# Substitutions in a minibinder against ribonuclease VapC

The target is ribonuclease VapC from Cyanobacteriota.

Target sequence: MINKYLLDTNILIYYFYDEAEVQPIFDEIEAGDAEAFYSPISWVELLCYPALTEEQANELREFLRLIKCVSLTESVLDRAAQIRRDYRLKLGDGVIAACALVEGCVLVTRNAKDFKRVDGLTILNPFD

Starting binder sequence: MSPEEREREKRKEFLKYFLQYLAAARSGDGEILRQGRADFRAFAEKFDLPESEVRDLEAFIADF

Here is the predicted structure of the unmutated complex.
Amino acid sequence: MINKYLLDTNILIYYFYDEAEVQPIFDEIEAGDAEAFYSPISWVELLCYPALTEEQANELREFLRLIKCVSLTESVLDRAAQIRRDYRLKLGDGVIAACALVEGCVLVTRNAKDFKRVDGLTILNPFD
Amino acid sequence: MSPEEREREKRKEFLKYFLQYLAAARSGDGEILRQGRADFRAFAEKFDLPESEVRDLEAFIADF
């Protein structure tokens, strides 16, 4: 059994720019010692700035295509709805947390404090 | 450096500092956010971005 990481948007950005704090996690992934996932929310967040050039957008898409994207199944969506009811997370954060819970991932994020209140969610902040 | 090279470098640095600012905004930490904003503004000064463009980008980040 290898580690499964769900990468929040800020972690994806830090990896894209080779930040030292995230390197140990990505060394595991690149070695095949862990699996990496992200939520479809992160695709939207990385690509929604209107002034991105097509070249820049393609660079980000190619980066994202190297990592598995969690599917928004009924299980994920139902869990996200429950999370929003129970913890009052923003919609996107609720979907991200639901992806991690349903896929059995450790959520990797720099915003640990908002997610810590979600029962059953294991969180890793590489900046701690 | 030719004008074409300068524009290419500006676009590359713009994406980097903008995404780093977005990451800082998503951290939930006010000090990290302030540093990300400061770094983006330093880039904006280096490449003489119009103040209106900088404010539009900051507003976009603030809505996240």
């Amino acid at each position: 059994m290898i580690n499964k990481y769900l990468l929040d948007t800020n972690i994806l950005i830090y990896y894209f720019y080779d930040e030292a704090e995230v390197q140990p996690i990505f060394d595991e992934i690149e070695a095949g010692d862990a699996e990496a996932f992200y939520s479809p929310i992160s695709w939207v967040e990385l690509l929604c700035y209107p002034a991105l050039t097509e070249e820049q957008a393609n660079e980000l898409r190619e980066f994202l295509r190297l990592i598995k994207c969690v599917s928004l199944t009924e299980s994920v969506l139902d869990r996200a709805a429950q999370i929003r009811r129970d913890y009052r997370l923003k919609l996107g954060d609720g979907v991200i947390a639901a992806c991690a819970l349903v896929e059995g991932c450790v959520l990797v994020t720099r915003n640990a404090k908002d997610f810590k209140r979600v029962d059953g969610l294991t969180i890793l902040n590489p900046f701690d | 450096m030719s004008p074409e090279e300068r524009e290419r470098e500006k676009r590359k640095e713009f994406l980097k500092y903008f995404l780093q600012y977005l990451a800082a905004a998503r951290s939930g930490d006010g000090e990290i956010l302030r540093q990300g904003r400061a770094d983006f503004r330093a880039f904006a000064e280096k490449f003489d971005l119009p103040e209106s463009e900088v404010r539009d980008l900051e507003a976009f980040i603030a809505d996240f």

All structures and binding outcomes described here are computed predictions, not measurements.

## Round 1: Phe18→Ile + Ile32→Glu

Phe18→Ile + Ile32→Glu is predicted to diminish binding relative to the starting design. Beforehand, binder Phe18 in helix 1 rests against target Tyr49, and binder Ile32 in helix 2 against target Arg110. The variant cannot be placed reliably on the target, so its contacts are unknown. Glutamate might seem a natural partner for arginine, but nothing shows that they pair. The starting design remains the current lead.

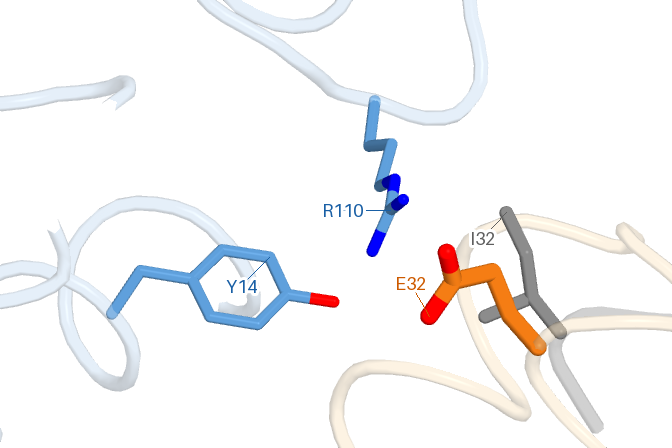
Ile32→Glu near target Tyr14 and Arg110, with the variant laid onto the earlier pose, the old side chain gray, the new one orange and target residues blue. These views use one predicted model apiece and draw its polar contacts as dashes; the discussion ignores those that don't recur across predictions.

## Round 2: Met1→Gln + Arg11→Gln

Met1→Gln + Arg11→Gln is predicted to boost binding greatly. Binder position 1 has no lasting contact with the target in either form. In helix 1, binder Arg11 makes a backbone hydrogen bond with target Gln56, and Gln11 keeps it while adding further hydrogen bonding to that residue. Amides can both donate and accept hydrogen bonds, so this pairing plausibly helps, although neither substitution is tested alone. Both carry forward.

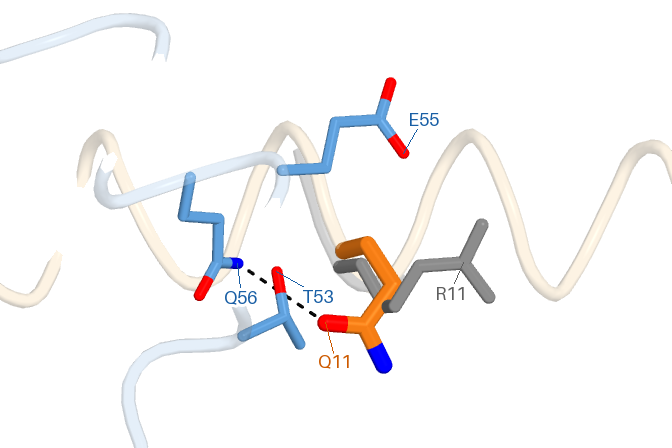
Arg11→Gln beside target Thr53, Glu55 and Gln56.

## Round 3: Gln20→Leu + Leu57→Met

Together, Gln20→Leu + Leu57→Met are predicted to boost binding. Binder position 20, in helix 1, trades a hydrogen bond to target Glu19 for packing against target Tyr14 and Tyr17. Covering aromatic rings with a nonpolar side chain may be worth more than a hydrogen bond that competes with water. In helix 3, binder Met57 touches target Tyr49 as leucine did, and its share of the gain is unknown. This variant becomes the current lead.

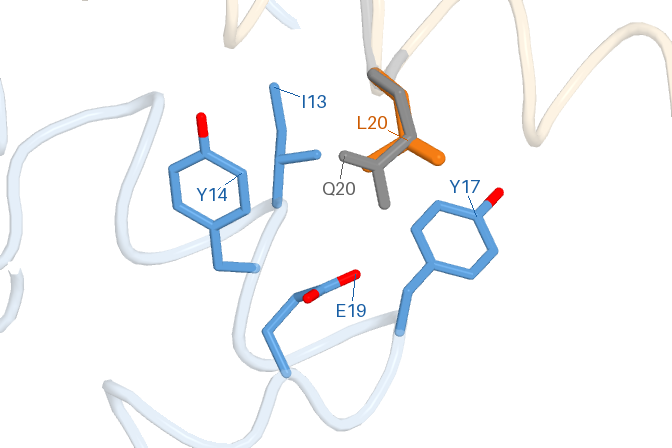
Gln20→Leu with target Ile13, Tyr14, Tyr17 and Glu19.

## Round 4: Lys16→Met + Gly28→Tyr

Introducing Lys16→Met + Gly28→Tyr is predicted to diminish binding. Binder Met16 still lies against target Tyr17 but lacks lysine's backbone hydrogen bond to it. In a binder loop, Gly28 only grazes target Asn111 and Lys113, whereas Tyr28 leans on that asparagine.

Packing also rearranges around target Tyr49, Pro50 and Leu52, binder Gln11 loses its added bond to target Gln56, and binder Leu22 leaves target Ile13. Helix 1 may therefore sit less well. Neither substitution is kept.

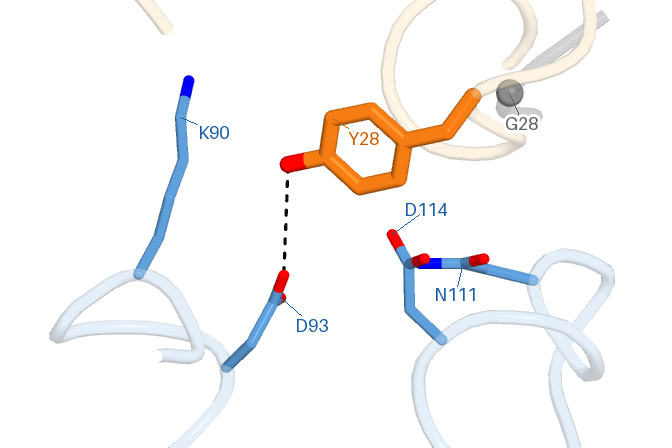
Gly28→Tyr among target Lys90, Asp93, Asn111 and Asp114.

## Round 5: Met57→Val + Phe60→His

Met57→Val + Phe60→His, both in helix 3, is predicted to boost binding. The smaller binder Val57 still reaches target Tyr49. Binder His60 keeps phenylalanine's contacts with target Cys48 and Tyr49, but not Pro50. Elsewhere, binder Phe64 gains a backbone hydrogen bond with target Lys90, and binder Phe18 parts from target Leu52. Smaller side chains may let the binder's C-terminus settle more favorably. Both substitutions join the current lead.

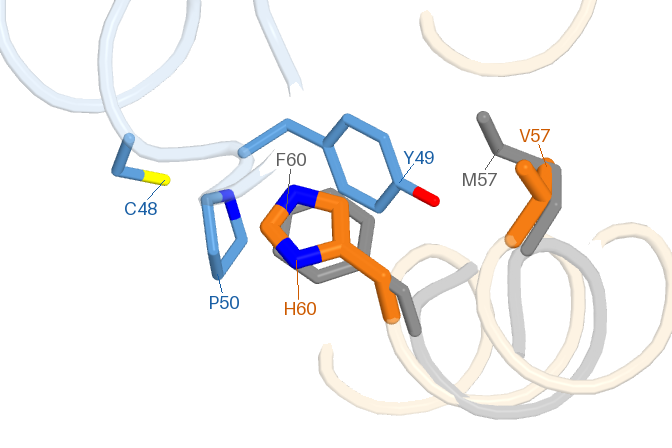
Phe60→His and Met57→Val beside target Cys48, Tyr49 and Pro50.

## Round 6: Ala23→Met + Ser27→Thr

With Ala23→Met + Ser27→Thr, predicted binding is sharply diminished. Binder Ala23 nestles against target Asn10, Ile13 and Tyr14, while the longer methionine meets target Thr9 and Glu45 instead. Binder position 27 moves from target Arg110 to Asn111.

Along the same helix, binder Leu19 and Leu22 lose target Leu60 and Ile13, respectively, and binder Arg26 loses its backbone hydrogen bond to target Asn10. This suggests too little room where the helices meet. The current lead stands.

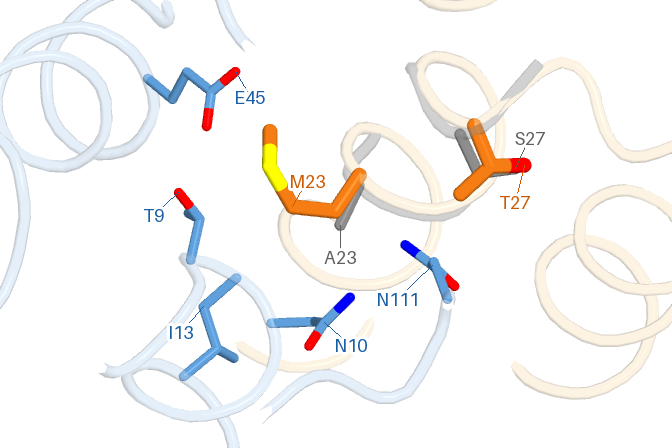
Ala23→Met and Ser27→Thr with target Thr9, Asn10, Ile13, Glu45 and Asn111, the old binder laid onto the new pose.

## Round 7: Arg6→Trp + Asp56→Ala

Arg6→Trp + Asp56→Ala is predicted to leave binding about the same. Binder position 6, early in helix 1, finds no consistent partner as arginine or tryptophan, and position 56 in helix 3 only brushes target Tyr49 either way. A large hydrophobic ring presumably adds little when it has no surface to cover. The pair is not adopted.

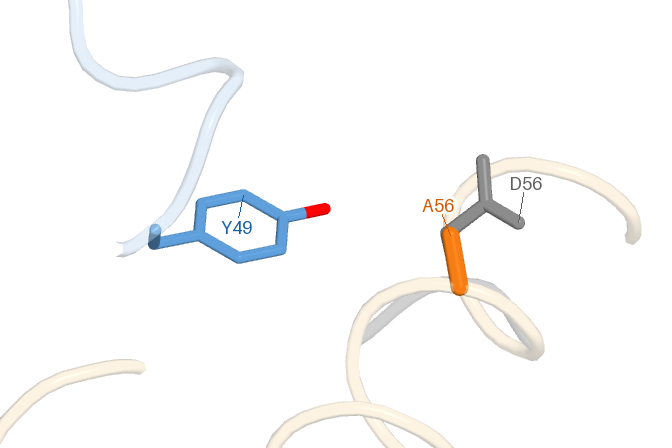
Asp56→Ala near target Tyr49.

## Round 8: Ile32→Leu + Asp56→Leu

After Ile32→Leu + Asp56→Leu, predicted binding is essentially unchanged. Binder Leu32 lies against target Arg110 as its isomer did, which suggests that either branching pattern serves. Binder Leu56 stays at the fringe of target Tyr49, so replacing a charge with a nonpolar group creates no real packing there. The current lead is retained.

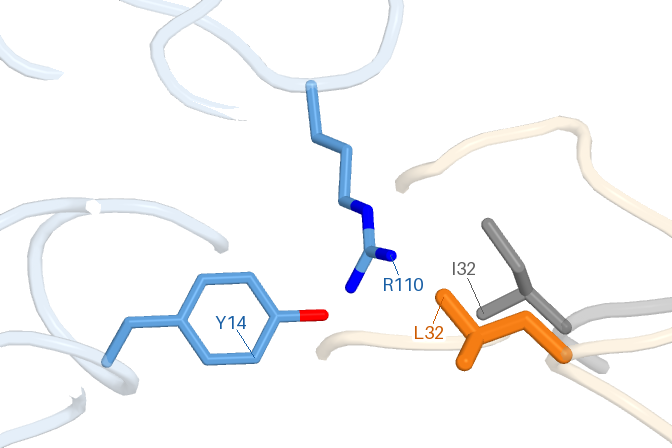
Ile32→Leu beside target Tyr14 and Arg110.

## Round 9: Phe14→Leu + Ala24→Phe

Phe14→Leu + Ala24→Phe, both in helix 1, is predicted to diminish binding severely. Binder Phe14 packs against target Tyr49, which leucine scarcely reaches. Binder Phe24 presses on target Tyr14, which alanine only skimmed.

Binder Leu15 and Leu22 pick up contacts, but binder Lys16 loses its backbone hydrogen bond to target Tyr17, and binder Arg26 and Ile32 stop packing against target Glu45 and Arg110, respectively. The lost ring, the added bulk or both could be responsible. The variant is dropped.

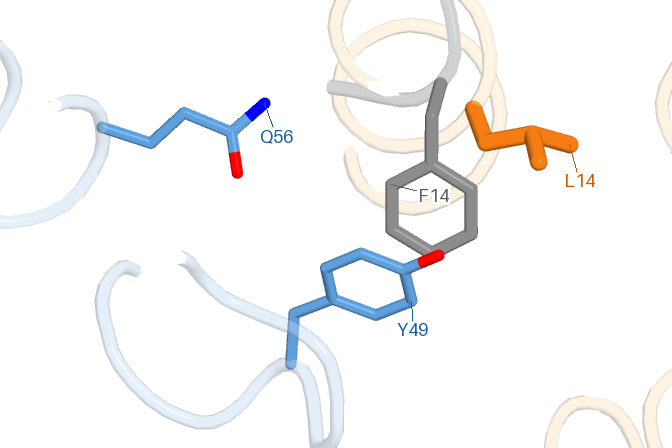
Phe14→Leu with target Tyr49 and Gln56.

## Round 10: Glu13→Asp + Asp56→Ala

Glu13→Asp + Asp56→Ala makes no appreciable difference to predicted binding. Binder position 13 in helix 1 keeps its negative charge and remains without a stable target contact. Binder Ala56 again just grazes target Tyr49. Both positions appear peripheral, and neither substitution carries forward.

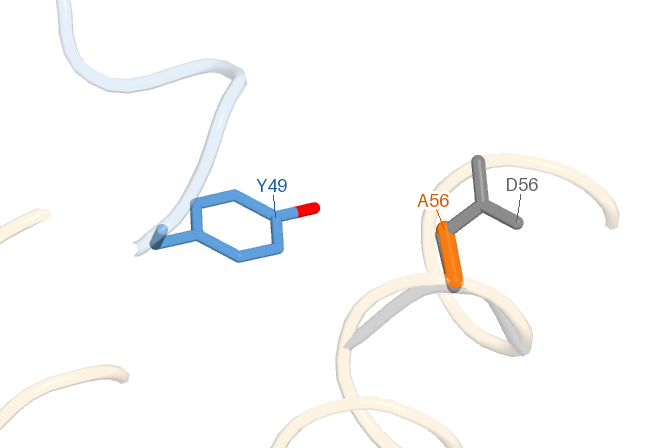
Asp56→Ala alongside target Tyr49.

## Round 11: Phe18→Tyr + Ile32→Leu

With Phe18→Tyr + Ile32→Leu, binding is predicted to hold roughly level. Binder Tyr18 preserves the aromatic contact with target Tyr49, and binder Leu32 the contact with target Arg110. Binder Phe64 also comes to touch target Cys48. Unlike the pair tried here in round 1, these substitutions conserve each side chain's character, which may be why they are tolerated. The current lead stays.

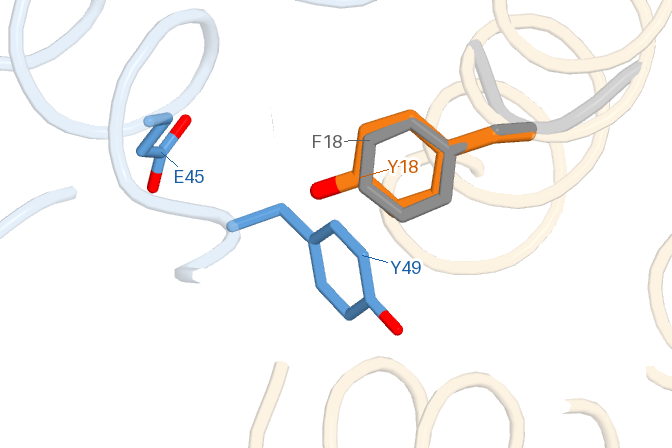
Phe18→Tyr near target Glu45 and Tyr49.

## Round 12: Leu22→Trp + Arg26→Thr

The combination Leu22→Trp + Arg26→Thr is predicted to diminish binding. In the current lead, binder Arg26, late in helix 1, forms salt bridges with target Asp8, Glu45 and Asp93. Short, neutral threonine loses these, though it hydrogen-bonds to target Asn10 and makes a backbone hydrogen bond with target Asn111.

Binder Trp22 keeps leucine's contact with target Ile13 and extends to target Thr9 and Glu45. The wider packing probably cannot make up for leaving an acidic cluster without its positive partner. The pair is set aside.

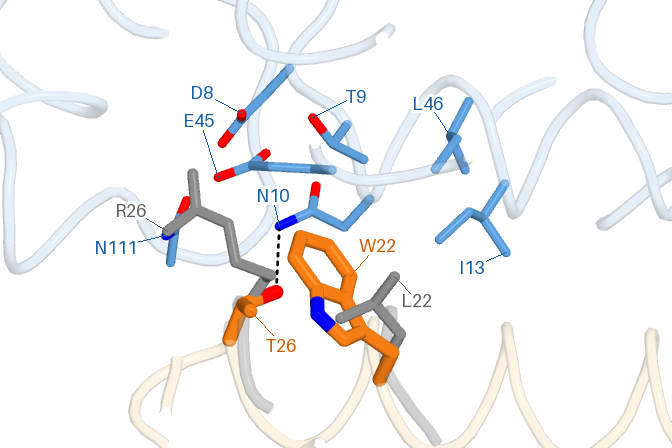
Arg26→Thr and Leu22→Trp among target Asp8, Thr9, Asn10, Ile13, Glu45, Leu46 and Asn111.

## Round 13: Leu20→Ile + Gly28→Leu

Leu20→Ile + Gly28→Leu is predicted to diminish binding greatly. Binder Ile20 still covers target Tyr14 and Tyr17, and binder Leu28 now rests on target Asn111. Binder Arg26 exchanges its backbone hydrogen bond to target Asn10 for simple packing.

These modest differences do not explain so large a loss. Glycine may permit a loop shape that leucine, like tyrosine in round 4, resists, and β-branched isoleucine is less suited to a helix than leucine. Neither is retained.

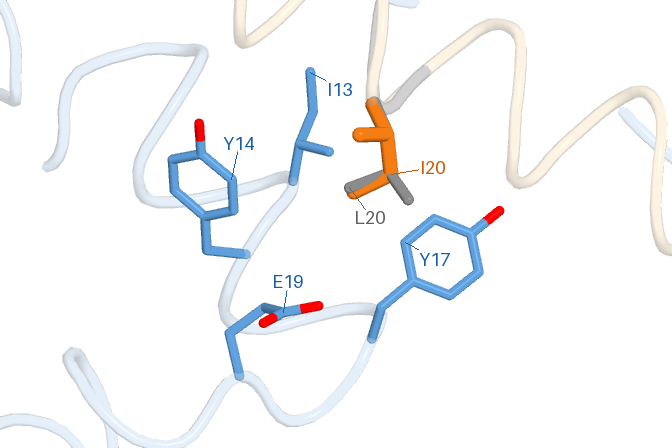
Leu20→Ile beside target Ile13, Tyr14, Tyr17 and Glu19.

## Round 14: Ser27→Gln + Ile32→Ser

Under Ser27→Gln + Ile32→Ser, predicted binding diminishes. Both original binder residues touch target Arg110. Binder Gln27 keeps that contact and adds a hydrogen bond, but the small, polar Ser32 no longer engages the target. Binder Arg26 also loses its backbone hydrogen bond to target Asn10. The new bond apparently fails to repay these losses, and the current lead is unchanged.

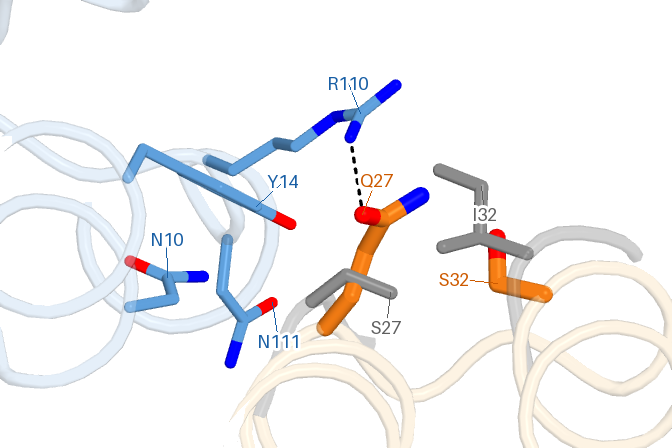
Ser27→Gln and Ile32→Ser with target Asn10, Tyr14, Arg110 and Asn111.

## Round 15: Phe14→Tyr + Ala23→Val

Phe14→Tyr + Ala23→Val is predicted to diminish binding steeply. The binder's new tyrosine still meets target Tyr49, but binder Val23 gives up alanine's seat on target Asn10, Ile13 and Tyr14 and touches target Thr9 instead.

The whole binder shifts. Its Lys12 now engages target Tyr17, its Leu19 leaves target Tyr17 and Leu60, and its Gln11 loses the backbone hydrogen bond to target Gln56. As in round 6, crowding at position 23 is a likely cause, though it is not isolated. The variant is discarded.

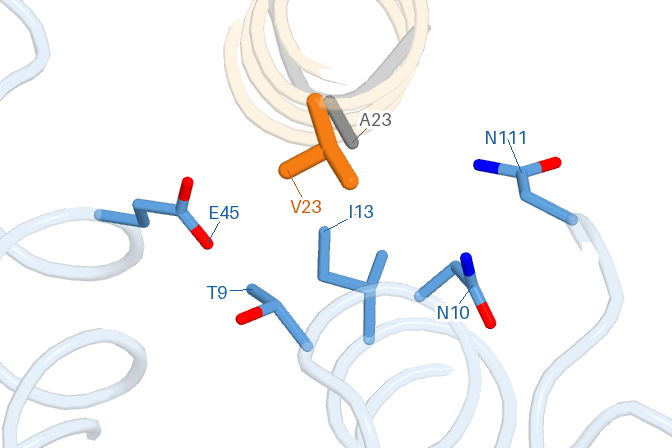
Ala23→Val with target Thr9, Asn10, Ile13, Glu45 and Asn111, the old binder laid onto the new pose.

## Round 16: Leu15→Lys + Ser27→Pro

Placing Leu15→Lys + Ser27→Pro in helix 1 is predicted to diminish binding heavily. Binder Lys15 keeps leucine's contact with target Gln56, reaches target Phe16 and forms a salt bridge with target Glu59. Binder Pro27 still touches target Arg110.

Next door, however, binder Arg26 loses its salt bridge to target Asp8, its backbone hydrogen bond to Asn10 and its packing against Glu45. Proline lacks a backbone NH and may distort the helix end, while partly burying lysine could carry its own cost. The current lead remains.

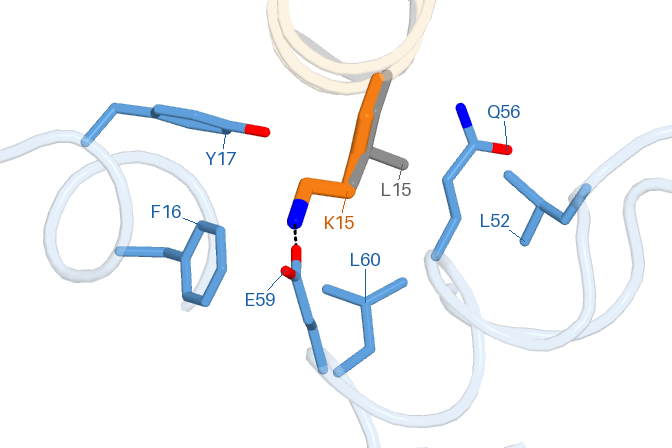
Leu15→Lys among target Phe16, Tyr17, Leu52, Gln56, Glu59 and Leu60.

## Round 17: Leu15→Tyr + Asp56→Met

With Leu15→Tyr + Asp56→Met, binding is predicted to diminish by a wide margin. Binder Tyr15 adds target Leu52 and Leu60 to the existing Gln56 contact, while binder Arg26 stops packing against target Glu45. Binder Met56 hardly reaches target Tyr49.

Other variants at position 56 are neutral, so suspicion falls on position 15, where a bulky ring with a polar hydroxyl may fit poorly beside the target's leucines. The contacts alone do not account for the size of the drop. Neither substitution is kept.

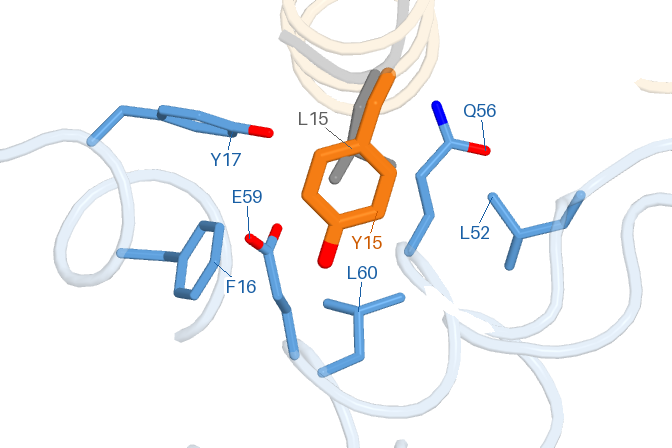
Leu15→Tyr among target Phe16, Tyr17, Leu52, Gln56, Glu59 and Leu60.

## Round 18: Phe14→Tyr + Phe18→Tyr

Phe14→Tyr + Phe18→Tyr is predicted to diminish binding. Both binder rings stay on target Tyr49, and binder His60 and Phe64 gain target Pro50 and Cys48, respectively. Packing is lost, however, between binder Val57 and target Tyr49, binder Leu19 and target Leu60, and binder Arg26 and target Glu45. Since round 11 tolerates tyrosine at position 18, the hydroxyl at binder position 14 is the likelier liability, in keeping with round 15. The current lead holds.

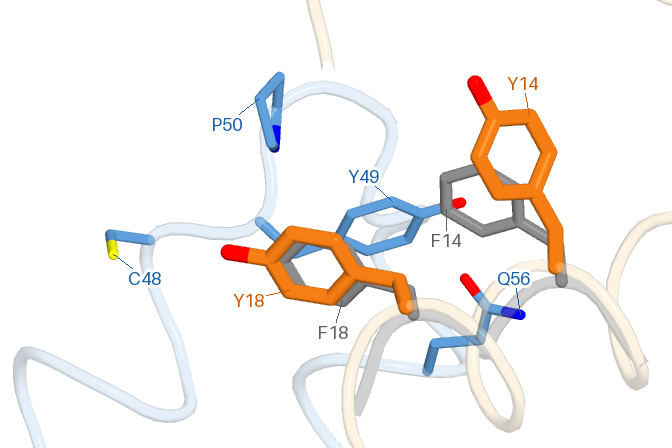
Phe18→Tyr and Phe14→Tyr beside target Cys48, Tyr49, Pro50 and Gln56.

## Round 19: Arg26→His + His60→Ile

Arg26→His + His60→Ile is predicted to diminish binding strongly. Histidine is shorter than arginine and mostly uncharged, and binder His26 makes only a backbone hydrogen bond with target Asn111, forfeiting the salt bridges to target Asp8, Glu45 and Asp93. Binder Ile60 touches target Pro50 in place of Cys48 and Tyr49, and binder Phe64 moves from target Glu45 to Cys48. Lost charge pairing probably matters, as in round 12, though the helix 3 substitution may add to the cost. The pair is not adopted.

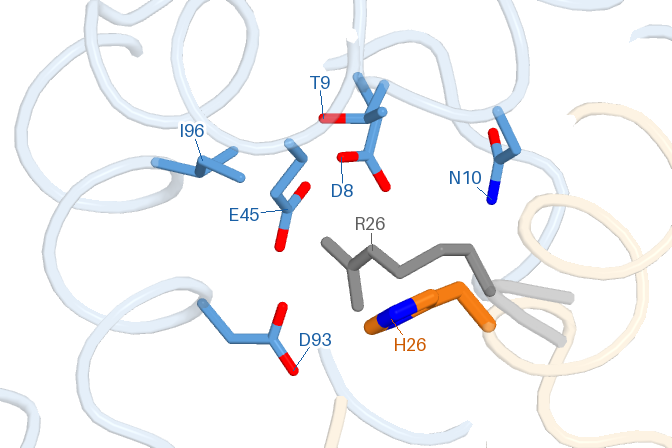
Arg26→His with target Asp8, Thr9, Asn10, Glu45, Asp93 and Ile96.

## The final design

The best design overall is the one from round 5, which is predicted to bind far better than the starting design. Relative to the start, it carries Met1→Gln + Arg11→Gln + Gln20→Leu + Leu57→Val + Phe60→His.

Final binder sequence: QSPEEREREKQKEFLKYFLLYLAAARSGDGEILRQGRADFRAFAEKFDLPESEVRDVEAHIADF

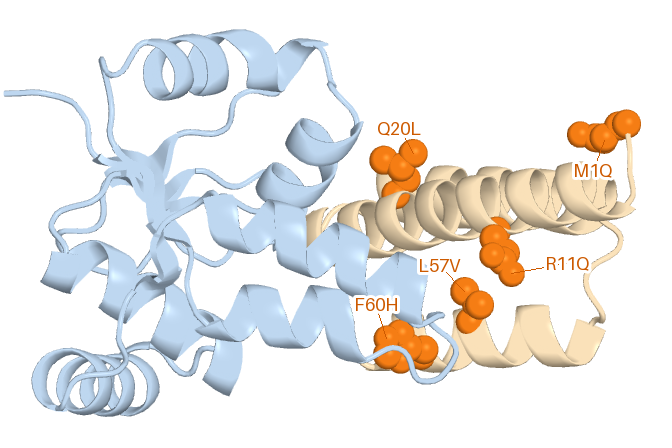
The final complex, with the target pale blue, the binder pale orange and the side chains that differ from the start as orange spheres.

## What this target wants from a binder

The predictions favor a binder whose first helix carries most of the interface. Its leucines at positions 19, 20 and 22 together cover target Ile13, Tyr14, Tyr17 and Leu60, with a small alanine at 23 where the helices meet. Binder position 26 is best served by arginine, long and positive, facing target Asp8, Glu45 and Asp93. Binder Gln11 and Leu15 suit target Gln56, and binder Lys16 suits target Tyr17.

Around target Tyr49, the favored binder residues are phenylalanine at 14, phenylalanine or tyrosine at 18, and valine at 57 together with histidine at 60. Near target Arg110, they are serine at 27, glycine at 28 and isoleucine or leucine at 32. Binder positions 6, 13 and 56 seem indifferent to the substitutions tried.

Because substitutions come in pairs, warnings about single positions are inferences. With that caution, the predictions argue against enlarging binder positions 23, 24 or 28, replacing Arg26 or Phe14, and placing lysine or tyrosine at 15, proline at 27 or a polar residue at 32. Added contacts often accompany weaker predicted binding when existing ones are disturbed, so the favored designs keep helix 1 seated and Arg26 paired with the target's acidic cluster.